Researcher: The target is a cyclase, possibly just one domain of it, with this sequence: MFTLQIEHGIKDFGMWKSAYDADPLGREASGVRAERVFRPVGEEHYVVLDLDFATQAEAEQFLGRLKAQVWSAPSVSPALAGGPKTRIVEQLIASRQSQ

The starting binder is an antibody Fv: VH: QVQLVQSGAEVKKPGSSVKVSCKASGGTFNNHWVSWVRQAPGQGLEWMGRILHKFGNINYAQKFQGRVTITADKSTSTAYMELSSLRSEDTAVYYCARYHWLMLLIPNLSDMNVWGQGTAVTVSS VL: DIQMTQSPSSLSASVGDRVTITCRASQSIYYNLSWYQQKPGKAPKLLIYAIYRLQSGVPSRFSGSGSGTDFTLTITSLQPEDFATYYCQQESKSRITFGQGTKVEIK

Folding the sequences together gives this model.
Amino acid sequence: MFTLQIEHGIKDFGMWKSAYDADPLGREASGVRAERVFRPVGEEHYVVLDLDFATQAEAEQFLGRLKAQVWSAPSVSPALAGGPKTRIVEQLIASRQSQ
Amino acid sequence: QVQLVQSGAEVKKPGSSVKVSCKASGGTFNNHWVSWVRQAPGQGLEWMGRILHKFGNINYAQKFQGRVTITADKSTSTAYMELSSLRSEDTAVYYCARYHWLMLLIPNLSDMNVWGQGTAVTVSS
Amino acid sequence: DIQMTQSPSSLSASVGDRVTITCRASQSIYYNLSWYQQKPGKAPKLLIYAIYRLQSGVPSRFSGSGSGTDFTLTITSLQPEDFATYYCQQESKSRITFGQGTKVEIK
Repeated sequence: MFTLQIEHGIKDFGMWKSAYDADPLGREASGVRAERVFRPVGEEHYVVLDLDFATQAEAEQFLGRLKAQVWSAPSVSPALAGGPKTRIVEQLIASRQSQ
Repeated sequence: QVQLVQSGAEVKKPGSSVKVSCKASGGTFNNHWVSWVRQAPGQGLEWMGRILHKFGNINYAQKFQGRVTITADKSTSTAYMELSSLRSEDTAVYYCARYHWLMLLIPNLSDMNVWGQGTAVTVSS
Repeated sequence: DIQMTQSPSSLSASVGDRVTITCRASQSIYYNLSWYQQKPGKAPKLLIYAIYRLQSGVPSRFSGSGSGTDFTLTITSLQPEDFATYYCQQESKSRITFGQGTKVEIK
């Protein structure tokens, strides 16, 4: 399992969540198997997002589409309140406590 | 000034299919969702699905999953909705509508929400 | 899917009245809440999107408010052209649903 980790500033969570839920790229069709959205404790204008994929190739492909098609749109950059930071990680250990 | 022009009224038999077209005149669907919404006589609006052609993304309402197919042709600026296995309760006016994929992030996208004139589909024996 | 329940289903009002229509979501939603006006034989017309933002050309007597599961369309000083059916609409989880509609009738 591979996770694309994304974090960036936001102007408003409700606004960000609404754009996220519109899902213009189609996360499920792109191979996203699970999604987790976090806020750093005490940071109202920031999101941390995990997107899980079965393969590294799927994660890299989706990140490429985000950069080329969504984050590069002139109207979207000002709404992000800063440049996104990204990382693709491989899951080595999984816990079943929360399942 | 963009207009969405839909295909003409149709009368269909139960069990058949219908394909309604929606053509953008004076504009395109390049940066737009195209939604399909129907309205049975005397009833409310019912969302069927949408397509964002720019990203190849299609969403269907759960009720219509497996019966509806939504497509678009970029070269003709035309979207299509096909509904199969028609029943009498599918008698309705079918609308297309477009709206910009960034509508919620950007105030004053003046080319936002445009609707077609509607296509009456009657399903009768 | 998220269900949207409008209240009332219909109401009678006079020109100049203040009219309030409510919409309740079966689950919390964020900004993806719109209001449409529809007159007989016509396509719907967008009035308000993102809860409170007026579509271009919509008179300021229309306003939207709410959060979470409860949302309101208000018409201050109803005009003759405002007698119509009104629908709320939400978008969440890549799906759209409409409320069942509220018919606003004269008198």

Where is the site?

Modeller: It spans the target's helical stretches around F13–A22 and R65–A79, along with loop residues such as D23–G26. All structures and effects on binding here are model predictions, with no assay behind them. Numbering is sequential along each chain; binder residues are marked VH or VL, and the rest are the target's.

Researcher: VL Y30, in CDR-L1, rests against F13, G14 and K17. What does VL Y30S do?

Modeller: The mutant ranks worse than the start. Serine keeps K17 and hydrogen-bonds to S18, but loses F13 and G14, while VH W101 gains V76 and VH N57 loses L25. The new bond probably cannot replace the ring's broad surface.

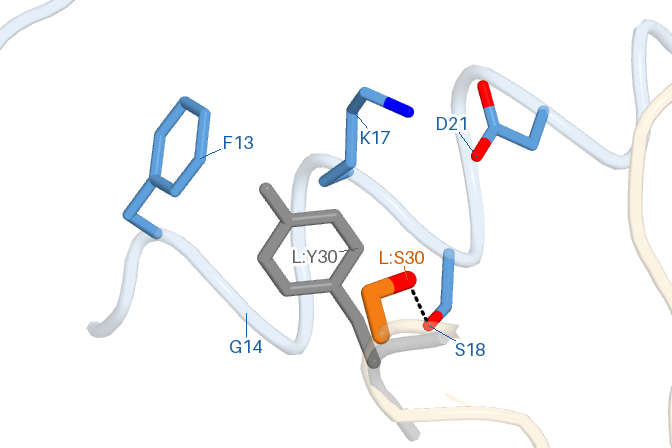
VL Y30S near target F13, G14, K17, S18 and D21, with the old side chain gray, the new one orange and the target's residues blue. The close-ups each come from a single predicted structure, whose polar contacts are dashed; a bond that most other predictions lack is treated as absent in the text.

Researcher: And VH M103W, at a CDR-H3 position with no lasting target contact?

Modeller: It ranks about level with the start, which stays. Tryptophan finds no steady partner either, so its bulk apparently adds nothing.

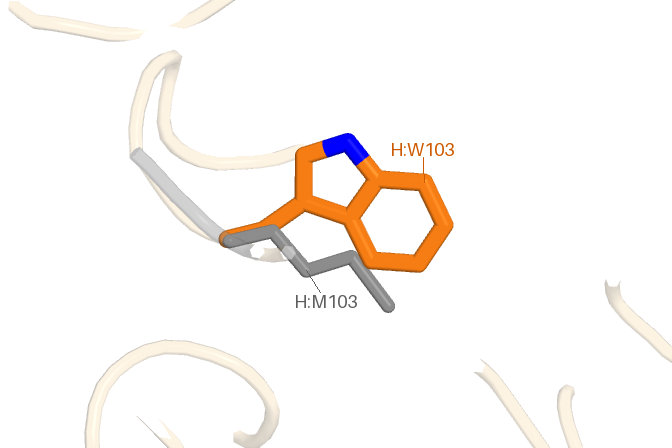
VH M103W, with no target residue near enough to draw.

Researcher: VL R95, in CDR-L3, also lacks a steady contact. How does VL R95P fare?

Modeller: It is superior by the score and becomes the best design so far. Proline does not engage the target, but its neighbours shift: VL S92 gains a hydrogen bond to D21, VL S94 loses its bonds to D21 and D23, and VL E91 leaves A22. Proline restricts the backbone and may settle the loop into a more suitable shape.

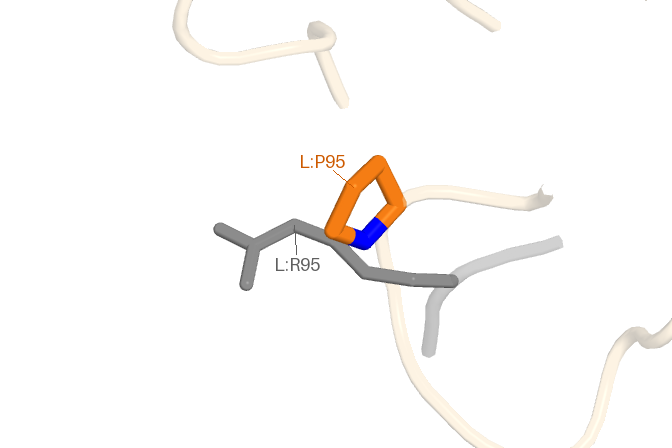
VL R95P, with no target residue close enough to show.

Researcher: On that design, what about VL Y30A, at the tyrosine lying against F13, G14 and K17?

Modeller: That ranks far worse. Alanine holds no stable contact, presumably because a methyl group cannot reach the helix.

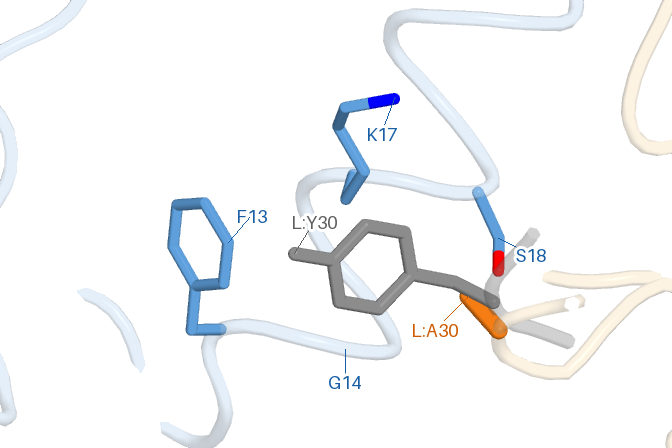
VL Y30A beside target F13, G14, K17 and S18.

Researcher: And VL Y30R, putting a long, charged side chain in place of that ring?

Modeller: It is far inferior by the score, and the complex has no reliable predicted arrangement. A positive charge near K17 may be unwelcome, but there are no trustworthy contacts to confirm that.

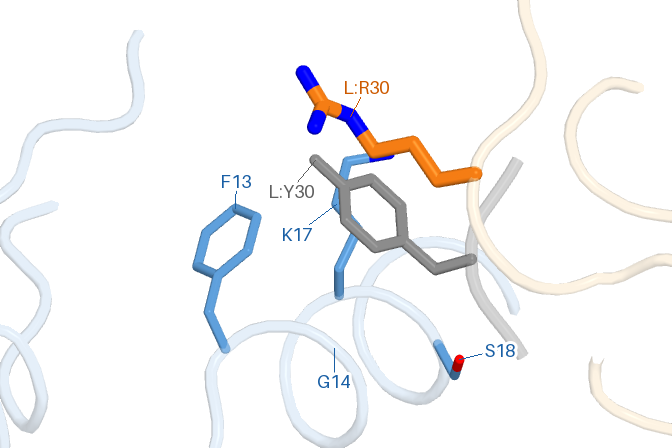
VL Y30R beside target F13, G14, K17 and S18.

Researcher: Next door, VL Y31 touches G14 and M15, and its backbone hydrogen-bonds to S18. What happens with VL Y31H?

Modeller: The mutant ranks far worse. Histidine retains only G14. Its smaller, more polar ring probably covers M15 poorly and lets the backbone slip away from S18.

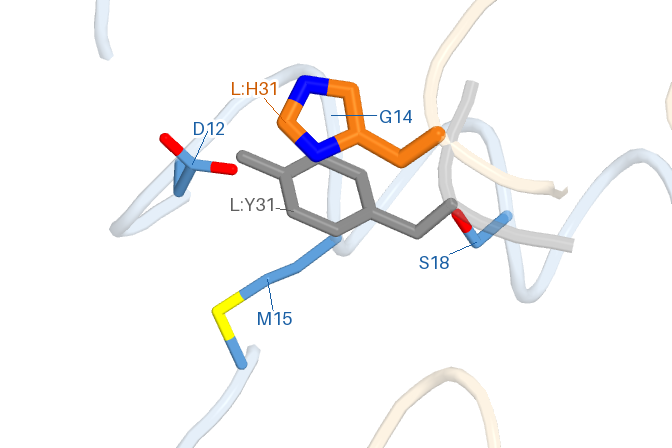
VL Y31H with target D12, G14, M15 and S18.

Researcher: In the best design so far, VH L104 of CDR-H3 only grazes M15. What of VH L104I?

Modeller: It ranks better and is carried forward. Isoleucine nestles against S18 and A19. It branches closer to the backbone than leucine, which may suit the shallow surface these small residues form.

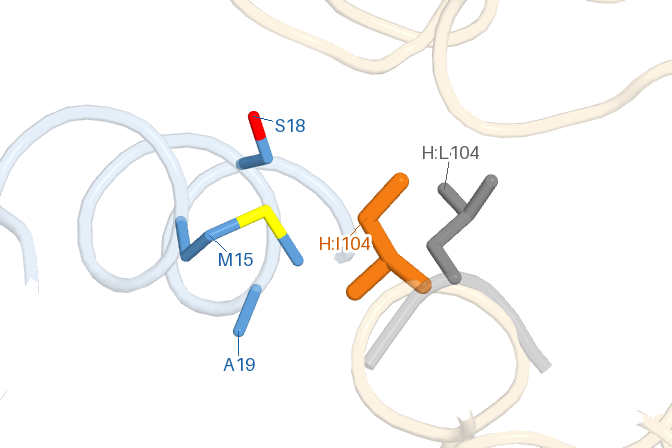
VH L104I with target M15, S18 and A19.

Researcher: In the same loop, VH W101 lies against P24, V70 and A73. How does VH W101Y compare?

Modeller: It is inferior by the score. Tyrosine keeps P24 and hydrogen-bonds to the backbone of Q69, and VH K54 also bonds to Q69, but V70 and A73 are lost. Tryptophan's larger ring system likely bridges this nonpolar patch in a way the added bonds cannot make up for.

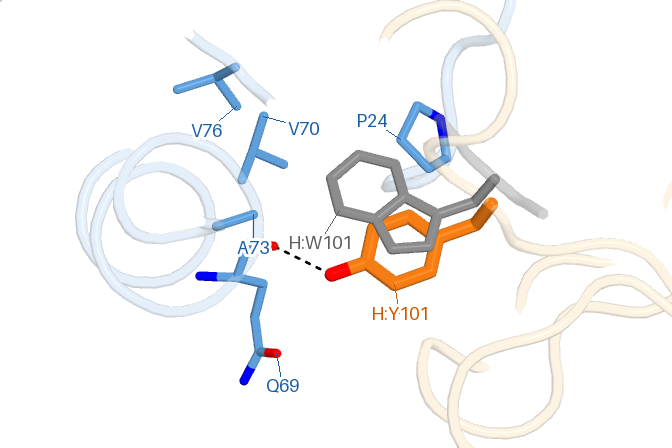
VH W101Y among target P24, Q69, V70, A73 and V76.

Researcher: VH L102 touches S75 and V76. What does VH L102N change?

Modeller: The ranking is about the same, so leucine stays. Asparagine hydrogen-bonds to the side chain and backbone of S75. Elsewhere, VH W101 trades A73 for V76, VH R50 loses its bond to A22, and VL Y30 loses G14. The gains and losses seem to cancel.

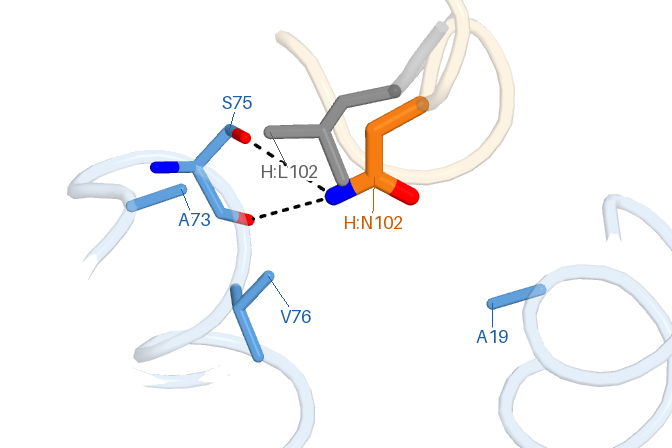
VH L102N near target A19, A73, S75 and V76.

Researcher: What about VH M112K, at a CDR-H3 residue without any stable hold on the target?

Modeller: That mutant is superior by the score and becomes the best design so far. Lysine makes no steady contact either, so the contacts leave the gain unexplained.

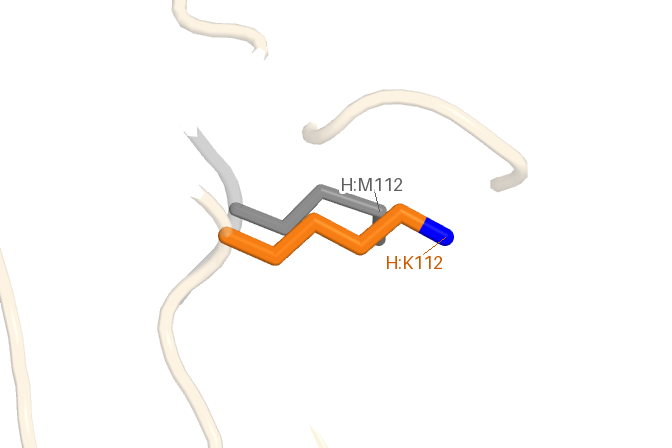
VH M112K, with no target residue within drawing range.

Researcher: In this design VH L102 sits against V76. And VH L102S?

Modeller: It is roughly equal by the score and is not adopted. Serine hydrogen-bonds to S75, while VH W101 picks up V76 and VH L105 picks up S75. As with asparagine, a polar bond and help from neighbours appear to stand in for leucine.

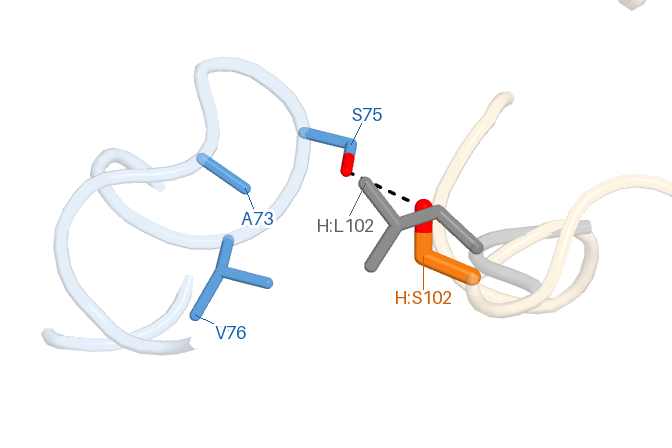
VH L102S near target A73, S75 and V76.

Researcher: VH H53, in CDR-H2, has no persistent target contact. How does VH H53D rank?

Modeller: About the same, so histidine remains. Aspartate also stays clear of the target, probably leaving its charge little to act on.

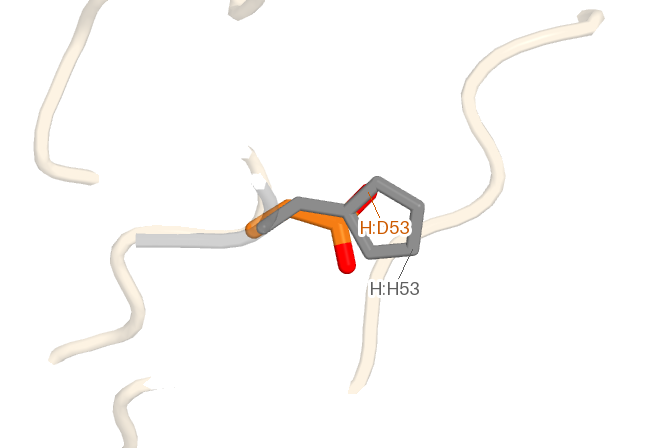
VH H53D, with no target residue near enough to appear.

Researcher: VL N32, in CDR-L1, touches S18 and hydrogen-bonds to its backbone. What follows from VL N32Q?

Modeller: It ranks far worse than the best design so far. Glutamine still touches S18 but loses the bond, while VH I104 loses A19 and VH L105 loses V76. The extra methylene probably misplaces the amide and disturbs the fit of CDR-H3.

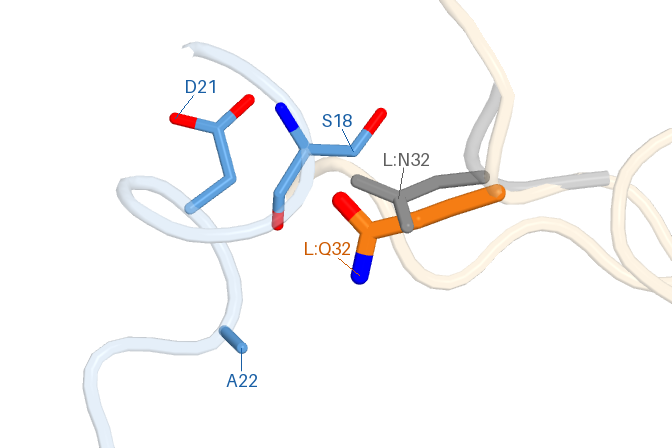
VL N32Q with target S18, D21 and A22.

Researcher: Back at VL Y30, still against F13, G14 and K17, what does VL Y30L give?

Modeller: A mutant that is far inferior by the score. Leucine keeps only K17. VH L102 gains S75, but VH L105 loses V76 and VL S92 loses its bond to D21. Hydrophobicity alone seems insufficient: every replacement tried lacks a flat aromatic face to lay over G14. Serine's bond to S18 may explain its milder drop.

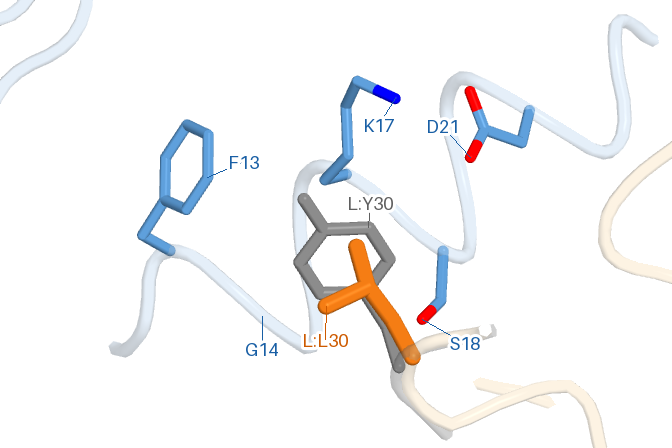
VL Y30L near target F13, G14, K17, S18 and D21.

Researcher: And VL N32Y, replacing the asparagine that bonds to the S18 backbone?

Modeller: It ranks far worse, and the prediction settles on no dependable pose. Together with glutamine, this suggests that the space beside S18 is too tight for a longer side chain.

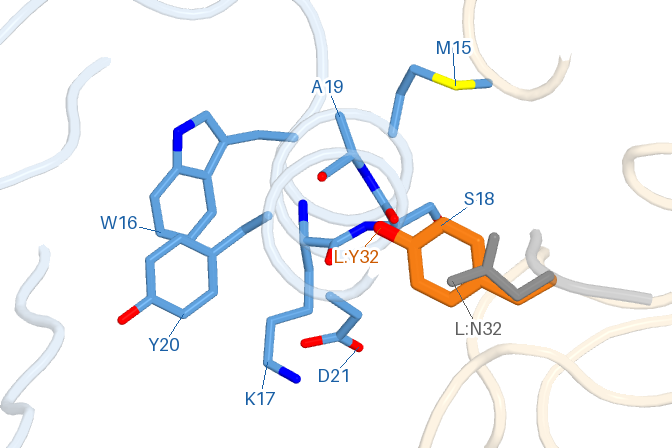
VL N32Y laid onto the earlier design's pose, with target M15 through D21.

Researcher: Which design is best overall?

Modeller: The one combining VL R95P, VH L104I and VH M112K. It ranks far better than the start, and its interface is predicted with confidence. Its sequence is: VH: QVQLVQSGAEVKKPGSSVKVSCKASGGTFNNHWVSWVRQAPGQGLEWMGRILHKFGNINYAQKFQGRVTITADKSTSTAYMELSSLRSEDTAVYYCARYHWLMILIPNLSDKNVWGQGTAVTVSS VL: DIQMTQSPSSLSASVGDRVTITCRASQSIYYNLSWYQQKPGKAPKLLIYAIYRLQSGVPSRFSGSGSGTDFTLTITSLQPEDFATYYCQQESKSPITFGQGTKVEIK

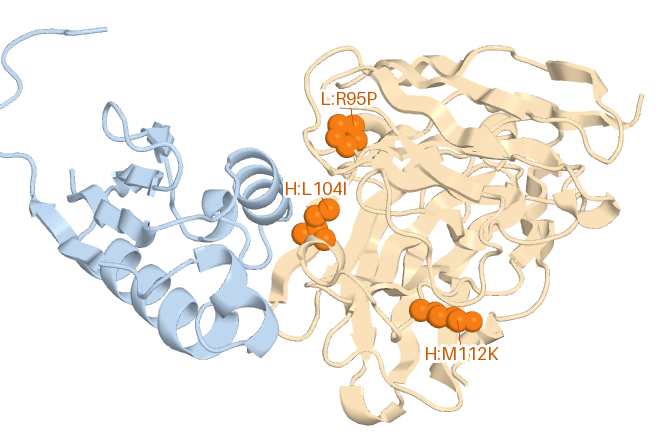
The whole final complex, with the target pale blue, the binder pale orange and side chains that differ from the start as orange spheres.

Researcher: What does this target want from a binder?

Modeller: The predictions favor close shape matching along the F13–A22 helix: tyrosines at VL 30 and 31 over G14, a short amide at VL 32 for the S18 backbone, and isoleucine at VH 104 against S18 and A19. They also favor tryptophan at VH 101, spanning P24, V70 and A73.

Other modelled contacts were never varied directly. VH L105 bridges M15, A19, V76 and A79; VH L52, VH F55 and VH N57 gather around P24; VH R50 bonds to the A22 backbone; and VL S92 bonds to D21.

Proline at VL 95 and lysine at VH 112 are favored without steady contacts of their own, while VH 53, 102 and 103 tolerate the substitutions tried. The predictions argue against replacing the CDR-L1 tyrosines with smaller or nonaromatic residues, lengthening VL N32, or trading the nonpolar coverage of VH W101 for hydrogen bonds.